# Nanobody substitutions against a bacterial DUF309 protein

A tryptophan sits among the helices that form this site on a bacterial DUF309 domain-containing protein, along with other hydrophobic side chains, acidic residues and lysines. The binder is a 123-residue nanobody.

Target sequence: MHDEARMEDLFLRGLEAYHSGEYFDAHEHWEDLWSDYHFEDRRFIQGLIQMSVSFFHLQNKNLNGAKGLLRKCLEKFDDYSGVQRNIDVDSLKECLITIQKEYVKIDNSSNFNWDLIPELI

Starting nanobody: EVQLVESGGGLVKPGGSLRLSCAASGFTFSRYDMAWFRQAPGKEREFVSAIDRFGDIDYARSVKGRFTISRDNAKNSLYLQMNSLRAEDTAVYYCAAGYALYIVTDPSYFSYWGQGTLVTVSS

In silico complex, binder last:
């Protein structure tokens, strides 16, 4: 597979898994992209990985892990604005800040409002 | 066989410095999160510092500003530079490797552990 084609395939498979709620699979595809290739927006991909791992922790009742990874992904996304890889990063950051506030309000992951999870369009 | 081997411990006076090393083998080092924990006599094992596979670093509040964690993926090695050492830093220091999904301070999330190296800070 040509490098550009495989890079795009890994990114899109990560998106597909993310939108299906398969956050472990999403992070695996994006981590393969991040690990196997060198490209300009590797920090944006790292942010996507950390975001998906935050939601994976949430699915597995590890709210403290979810909080830690969400903070780290927001640090990565702070380097970006506007549209990155057809994703509105400004809107994404606003959604993630709302989720961060929800993490603080709830006692455990079973009380999380899953409707808050953004689509990556 | 996974192995984590710590070195660099010893006796040092307050205010002194030590550099701990951890040599890793038997796994893909670059895919794992790495951490240092310590255990003083009669106390529970406590988190010191972690560095994940992306290079993101966390420190316990008690060591922040005095200790520096680093990793060298080409040498499969983890390091802890300890400066301005105090008597309360006296402990056995453990290298730990965790599954790549977690950045946690709870020792139960780490799959692999070294045997430890003793650091004694005494006048």
């Amino acid at each position: 597979m040509h490098d550009e084609a495989r890079m795009e395939d890994l990114f899109l498979r990560g998106l597909e898994a993310y939108h299906s709620g398969e956050y472990f699979d999403a992070h695996e595809h994006w981590e393969d992209l991040w690990s196997d290739y060198h490209f300009e927006d590797r920090r944006f991909i790292q942010g996507l990985i950390q975001m998906s791992v935050s939601f994976f922790h949430l699915q597995n009742k590890n709210l403290n892990g979810a909080k830690g990874l969400l903070r780290k992904c927001l640090e990565k996304f702070d380097d970006y604005s506007g549209v990155q890889r057809n994703i509105d990063v400004d809107s994404l950051k606003e959604c993630l800040i709302t989720i961060q506030k929800e993490y603080v309000k709830i006692d455990n992951s079973s009380n999380f409002n899953w409707d808050l999870i953004p689509e990556l369009i | 066989e996974v192995q984590l081997v710590e070195s660099g411990g010893g006796l040092v006076k307050p205010g002194g410095s030590l550099r701990l090393s951890c040599a890793a083998s038997g796994f893909t080092f670059s895919r794992y999160d790495m951490a240092w924990f310590r255990q003083a006599p009669g106390k529970e094992r406590e988190f010191v510092s972690a560095i994940d596979r992306f290079g993101d670093i966390d420190y316990a509040r008690s060591v922040k500003g005095r200790f520096t964690i680093s990793r060298d993926n080409a040498k499969n090695s983890l390091y802890l530079q300890m400066n301005s050492l105090r008597a309360e830093d006296t402990a056995v220091y453990y290298c730990a490797a965790g599954y790549a999904l977690y950045i946690v301070t709870d020792p139960s999330y780490f799959s692999y552990w070294g045997q430890g190296t003793l650091v004694t800070v005494s006048s």

All structures and binding effects described here are computed, not measured. Numbering runs sequentially along each chain and follows no antibody scheme. Substitutions are always in the binder, and each mutant is compared with the parent sequence, the best design up to that point.

In the starting model, binder R31 in CDR1 and R53, D56 and D58 in CDR2 form salt bridges with target D32, E31, K76 and K72, respectively. Binder F54 lies against the target tryptophan, W34, while L101 and Y102 in CDR3 meet target H57.

## I57W/Y102I

When I57W/Y102I is introduced into the parent sequence, predicted binding weakens. Binder I57 in CDR2 has no steady target contact, whereas Y102 rests against target H57. The mutant cannot be placed with confidence, so either the lost aromatic ring or the added bulk in CDR2 could be responsible.

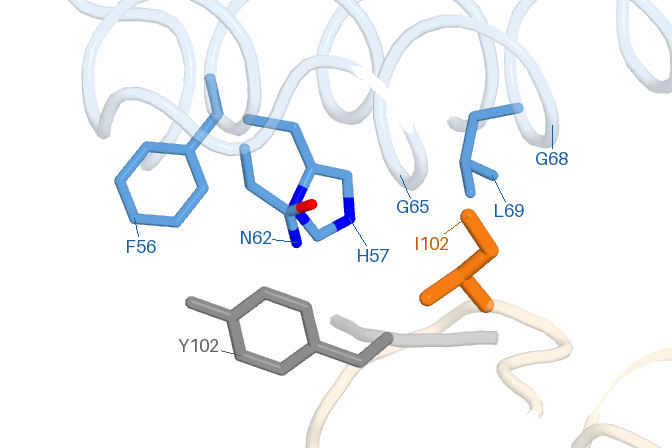
Y102I overlaid on the parent's pose near target F56, H57 and L69, with the old side chain gray, the new one orange and target residues blue. Each close-up shows one of several predicted models, with close polar atoms joined by dashes; the description keeps to bonds found in a majority of the models.

## D56L/L101H

Predicted binding after D56L/L101H is reduced. Binder D56 hydrogen-bonds to target Q50 and pairs with K76, while binder L101 contacts target F24, H27 and F56 and bonds to H57 through its backbone. No reliable pose emerges for the mutant. Leucine cannot replace the carboxylate's interactions, and histidine makes a nonpolar contact more polar, so both substitutions may contribute.

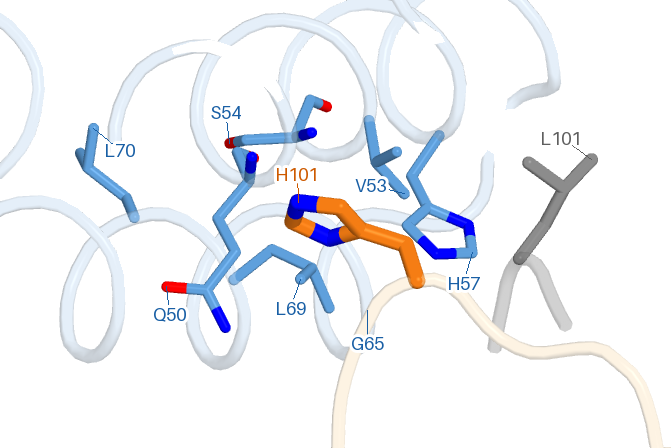
L101H overlaid on the parent's pose near target V53, H57 and L69.

## R53D/F54N

The R53D/F54N mutant is predicted to bind more weakly than the parent sequence. In CDR2, R53 pairs with target E31, and F54 sits against target W34, Q46 and I49. The new pose is uncertain, but aspartate could repel that glutamate, and asparagine offers little hydrophobic surface.

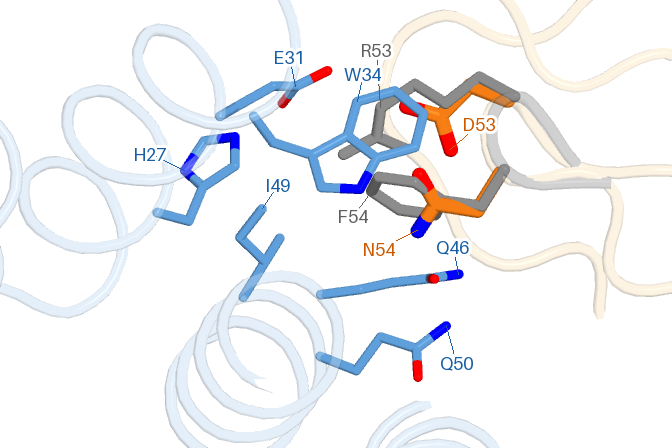
R53D/F54N overlaid on the parent's pose beside target E31, W34, Q46 and I49.

## F54L/Y102G

Introducing F54L/Y102G improves predicted binding. Binder L54 keeps the contacts with target W34, Q46 and I49 and adds E31. In CDR3, G102 gives up the tyrosine's contact with target H57 and only grazes L69, but binder I103 now meets that histidine instead.

Leucine may fit the patch better than a flat ring, and glycine may let the loop settle differently, though their effects are not separated. Both substitutions enter the parent sequence.

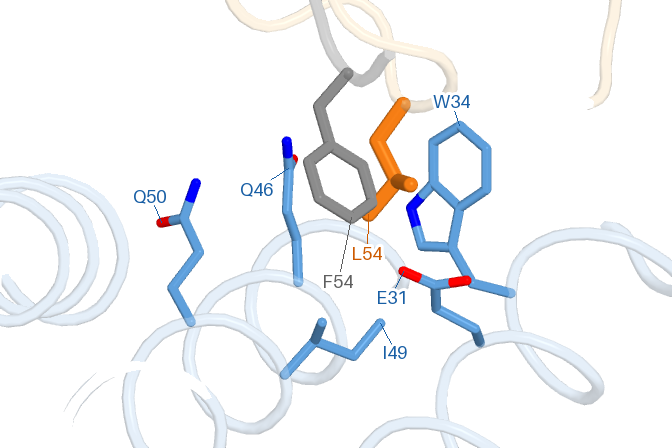
F54L among target E31, W34, Q46, I49 and Q50.

## D58W/L101N

Modelled binding after D58W/L101N is sharply reduced. Binder D58 normally pairs with target K72, and binder L101 lies against target F24 and H27. Tryptophan cannot form that salt bridge, and asparagine is a polar replacement for a nonpolar contact. Without a dependable pose, both explanations remain inferences.

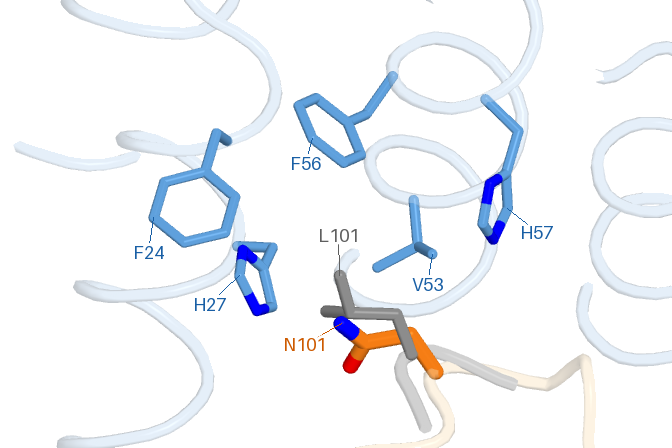
L101N with target F24, H27, V53, F56 and H57.

## R53S/A100G/I103T

The R53S/A100G/I103T mutant is expected to bind more strongly than the parent sequence. Binder S53 replaces the salt bridge to target E31 with a hydrogen bond. In CDR3, G100 brushes target F24 and V53, where alanine has no steady contact. Binder T103 trades packing against target H57 and G65 for a hydrogen bond to N62, a target loop residue.

Nearby, binder L54 gains contact with target Q50 and a backbone hydrogen bond to Q46. Binder Y99 gains a hydrogen bond to target E28, while binder L101 loses target H27. The smaller side chains may let both loops seat more closely, but none can be credited alone. All three are carried forward.

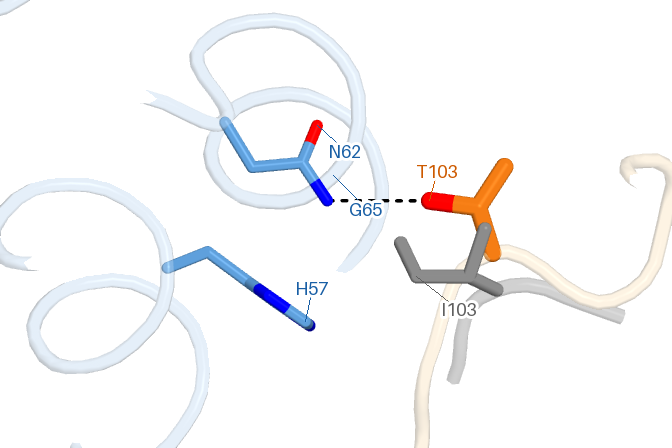
I103T beside target H57, N62 and G65.

## D52Q/L54F

With D52Q/L54F in the parent sequence, predicted binding weakens greatly. Binder D52 lightly touches target K72, whereas Q52 has no steady partner. Binder F54 leaves target W34 and reaches H27, V53 and L69.

Binder D56 switches from target K76 to K72 and loses its bond to Q46. Binder L101 gains packing against target F24 and H27 but loses its backbone bond to H57. The ring may displace both loops, although the lost charge at position 52 could also matter.

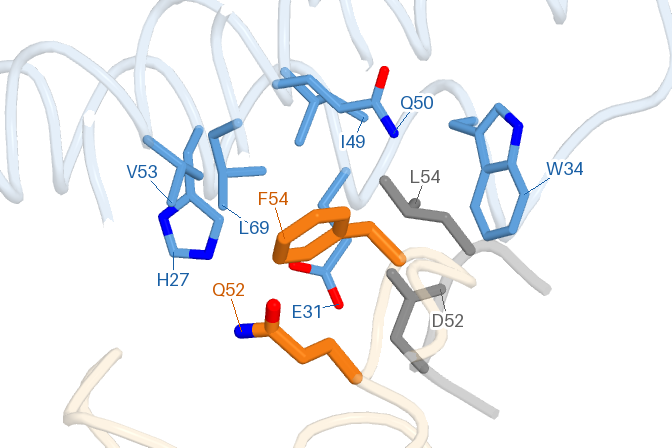
D52Q/L54F with target H27, E31, W34, I49 and V53.

## Y99M/T103F

Computed binding after Y99M/T103F is greatly reduced. Both CDR3 hydroxyl groups disappear, as do the hydrogen bonds to target E28 and N62. Binder M99 finds no steady partner, and F103 lies against target N64 and G65. Binder L101 gains target F24 and F56, and the G102 backbone bonds to target K72, but these additions apparently do not repay the polar losses.

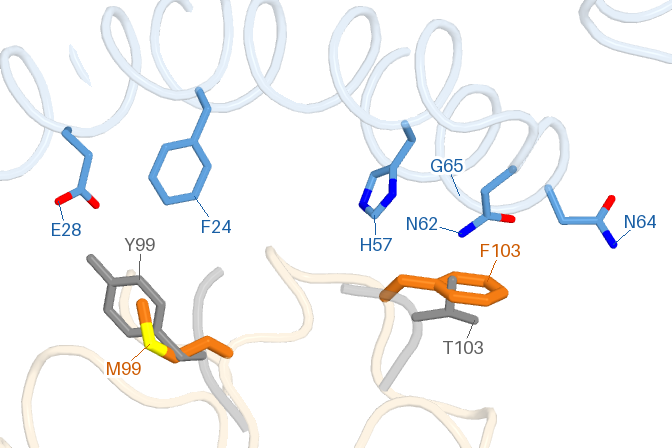
Y99M/T103F with target E28, N62, N64 and G65.

## L54Y/D56Y

The L54Y/D56Y mutant is predicted to bind far more weakly than the parent sequence. Binder L54 occupies the patch around target W34 and I49, while binder D56 bonds to target Q46, Q50 and K76. The mutant has no trustworthy pose. Two large rings may crowd this part of CDR2, and tyrosine lacks the charge that suits the lysine.

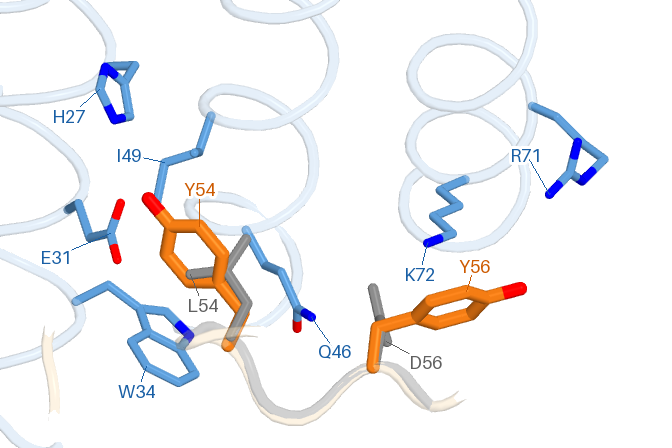
L54Y/D56Y overlaid on the parent's pose near target W34, Q46, I49 and K72.

## D56F/L101E

When D56F/L101E is introduced, modelled binding falls steeply. Phenylalanine cannot maintain the polar network of binder D56, and glutamate puts a charge where binder L101 meets the nonpolar target V53. Either mismatch could explain the drop, but the mutant's placement is too uncertain to tell.

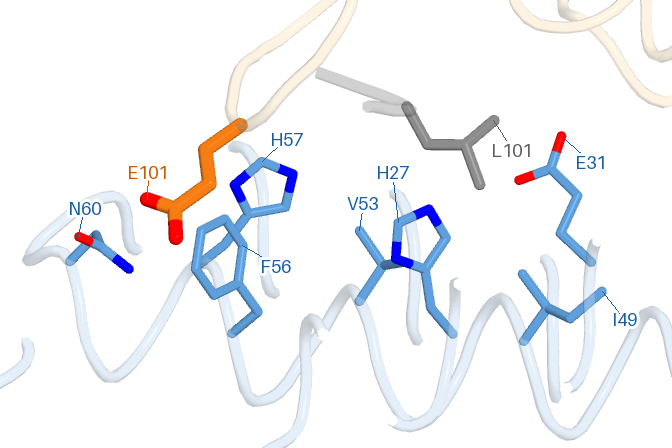
L101E overlaid on the parent's pose near target H27, E31, V53 and H57.

## V104L/F110Y

Predicted binding after V104L/F110Y is improved. Neither CDR3 position has a steady target contact beforehand. Afterward, L104 just reaches target K72, and Y110 still has no partner. The contacts do not explain the gain, though an effect on loop shape is possible. Both substitutions join the parent sequence.

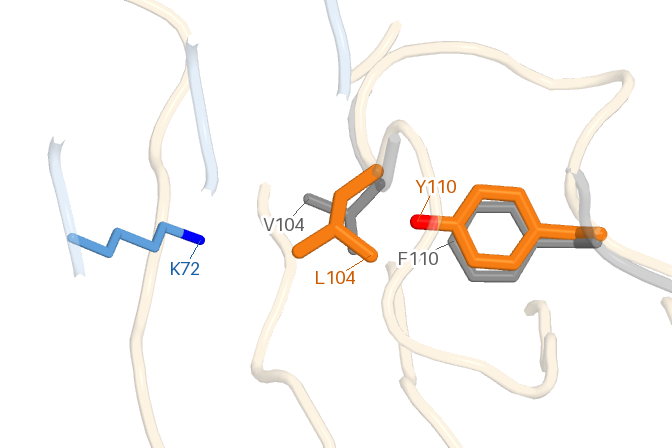
V104L/F110Y with target K72.

## R31Y/S53H

The R31Y/S53H mutant is expected to bind much more weakly than the parent sequence. In the parent, binder R31 forms salt bridges with target E31 and D32, and binder S53 hydrogen-bonds to the same glutamate. No convincing pose is found for the mutant. Tyrosine removes the positive charge facing this acidic patch, and histidine may be a poor geometric substitute for serine.

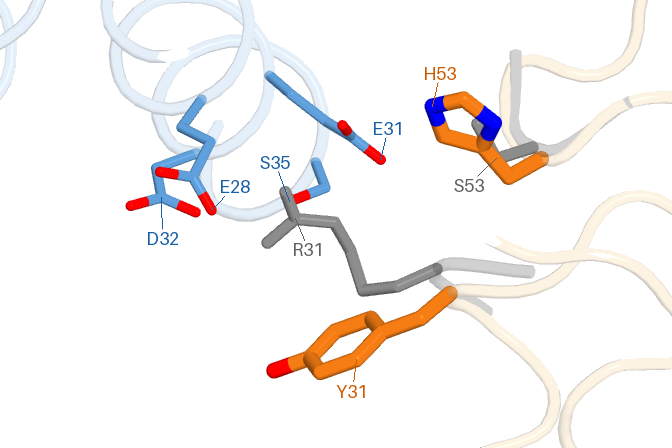
R31Y/S53H with target E28, E31, D32 and S35.

## L101K/T103S

Introducing L101K/T103S weakens predicted binding. Binder K101 keeps the leucine's contacts with target V53 and H57, adds I49 and forms a salt bridge with E31. Binder S103 preserves the hydrogen bond to target N62. However, binder D52 loses the salt bridge it makes to target K72 in the current parent. That loss, or the cost of partly burying a lysine, may outweigh the new charge pair.

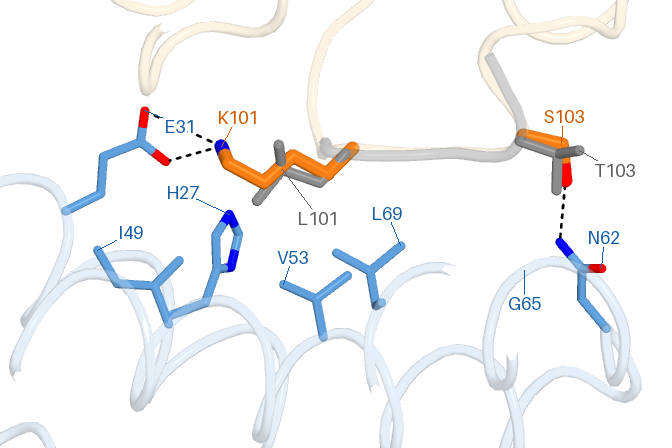
L101K/T103S with target E31, I49, V53 and N62.

## R31Y/L54Q

Computed binding after R31Y/L54Q is much reduced. The binder again loses the arginine facing target E31 and D32, and a polar amide replaces the leucine against target W34 and I49. The new contacts cannot be assigned reliably. Both mutants containing R31Y fare badly, which suggests that the charge matters, although neither tests it alone.

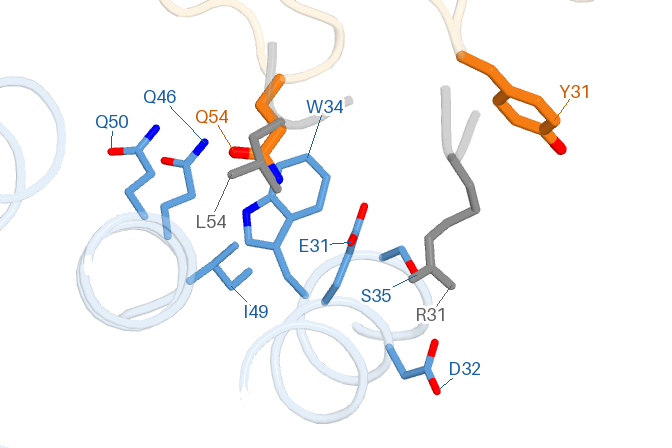
R31Y/L54Q with target E31, D32, W34 and I49.

## L101W/G102S

The L101W/G102S mutant is predicted to bind far less strongly than the parent sequence. Binder W101 retains target V53 and the backbone bond to H57, and extends to Q50 and L69. Where glycine only skims target H57, binder S102 hydrogen-bonds to both it and target N62.

Meanwhile, binder L54 loses target Q50 and binder T103 loses target N62. The new residues appear to take partners from their neighbors, so their contacts come at a price.

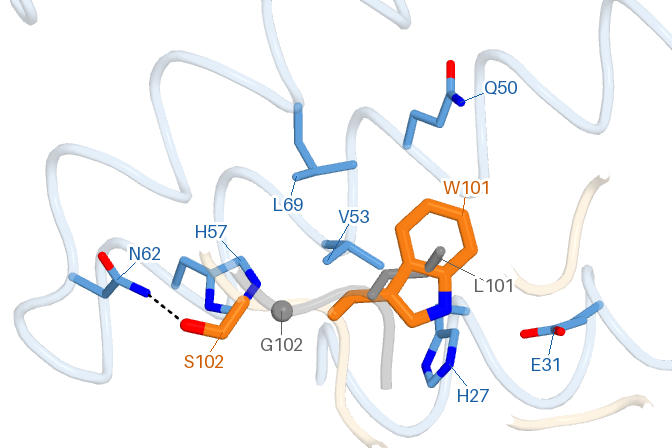
L101W/G102S with target Q50, V53, H57, N62 and L69.

## G100D/L101I/T103Q

When G100D/L101I/T103Q is introduced, predicted binding drops sharply. Binder G100 makes only slight contact, whereas D100 presses against and hydrogen-bonds to target H27. This brings its carboxylate close to target E28 and E31, where repulsion is likely.

Binder I101 has no steady contact, and the backbone bond to target H57 passes to binder G102. Binder Q103 only grazes target N62, and binder D56 loses its bond to target Q46. Several losses coincide, so no single cause can be assigned.

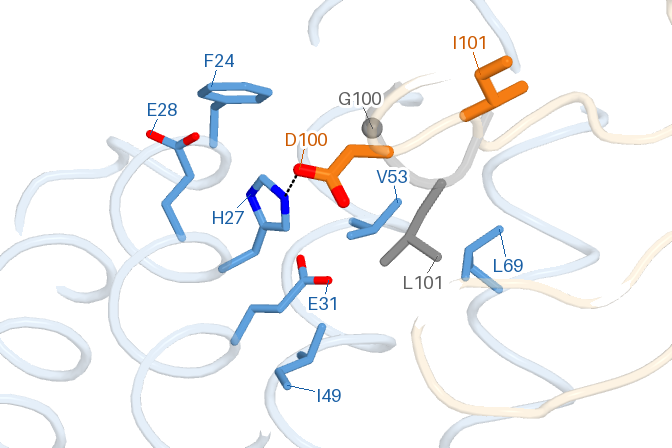
G100D/L101I with target H27, E28, E31 and V53.

## G102W/T103Y

Modelled binding after G102W/T103Y is greatly reduced. Binder W102 turns glycine's light contact into packing against target F56, H57 and N60. Binder Y103 rests on target N64 and G65 without the threonine's hydrogen bond to N62. The added aromatic surface seemingly cannot offset losing that bond or the glycine's flexibility.

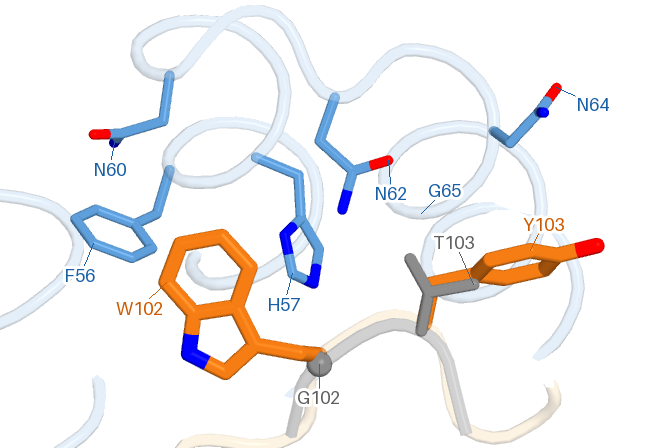
G102W/T103Y with target F56, H57, N60, N62, N64 and G65.

## R53S/F54L/A100G/Y102G/I103T/V104L/F110Y

The best design overall combines F54L/Y102G, R53S/A100G/I103T and V104L/F110Y. Its predicted binding is far better than that of the starting nanobody, and its interface is modelled with moderate confidence.

Final sequence: EVQLVESGGGLVKPGGSLRLSCAASGFTFSRYDMAWFRQAPGKEREFVSAIDSLGDIDYARSVKGRFTISRDNAKNSLYLQMNSLRAEDTAVYYCAAGYGLGTLTDPSYYSYWGQGTLVTVSS

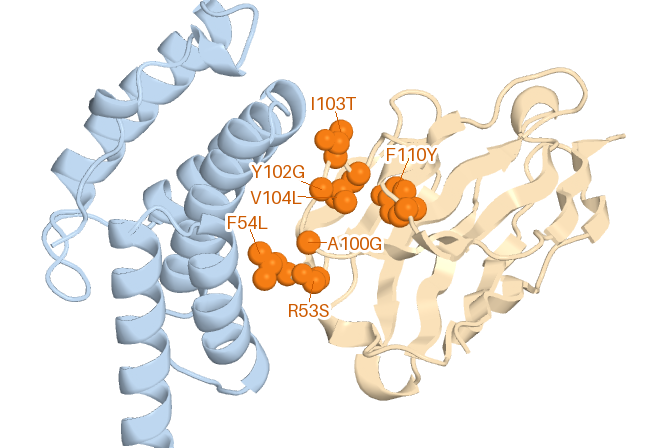
The whole final complex, with the target pale blue, the binder pale orange and side chains that differ from the start as orange spheres.

## What the target wants from a binder

The predictions favor complementary charges around a compact hydrophobic contact. Binder R31 supplies a positive charge for target E31 and D32, while binder D52, D56 and D58 face target K72 and K76. Leucine is favored at binder position 54, against target W34 and I49, and at 101, where it touches target V53 and bonds to H57 through its backbone.

The models also favor hydroxyl-bearing side chains at binder S53, Y99 and T103, which hydrogen-bond to target E31, E28 and N62, respectively, along with glycines at binder positions 100 and 102. Binder L104 and Y110 help as a pair, without a clear interface role.

The predictions argue against removing the charges at binder positions 31, 56 and 58, placing an acid at 100, making 54 or 101 polar, or adding large rings at 54 and 101 to 103. Since every mutant combines substitutions, these preferences are inferred from groups of changes. In these models, added contacts tend not to pay when they displace existing hydrogen bonds and salt bridges.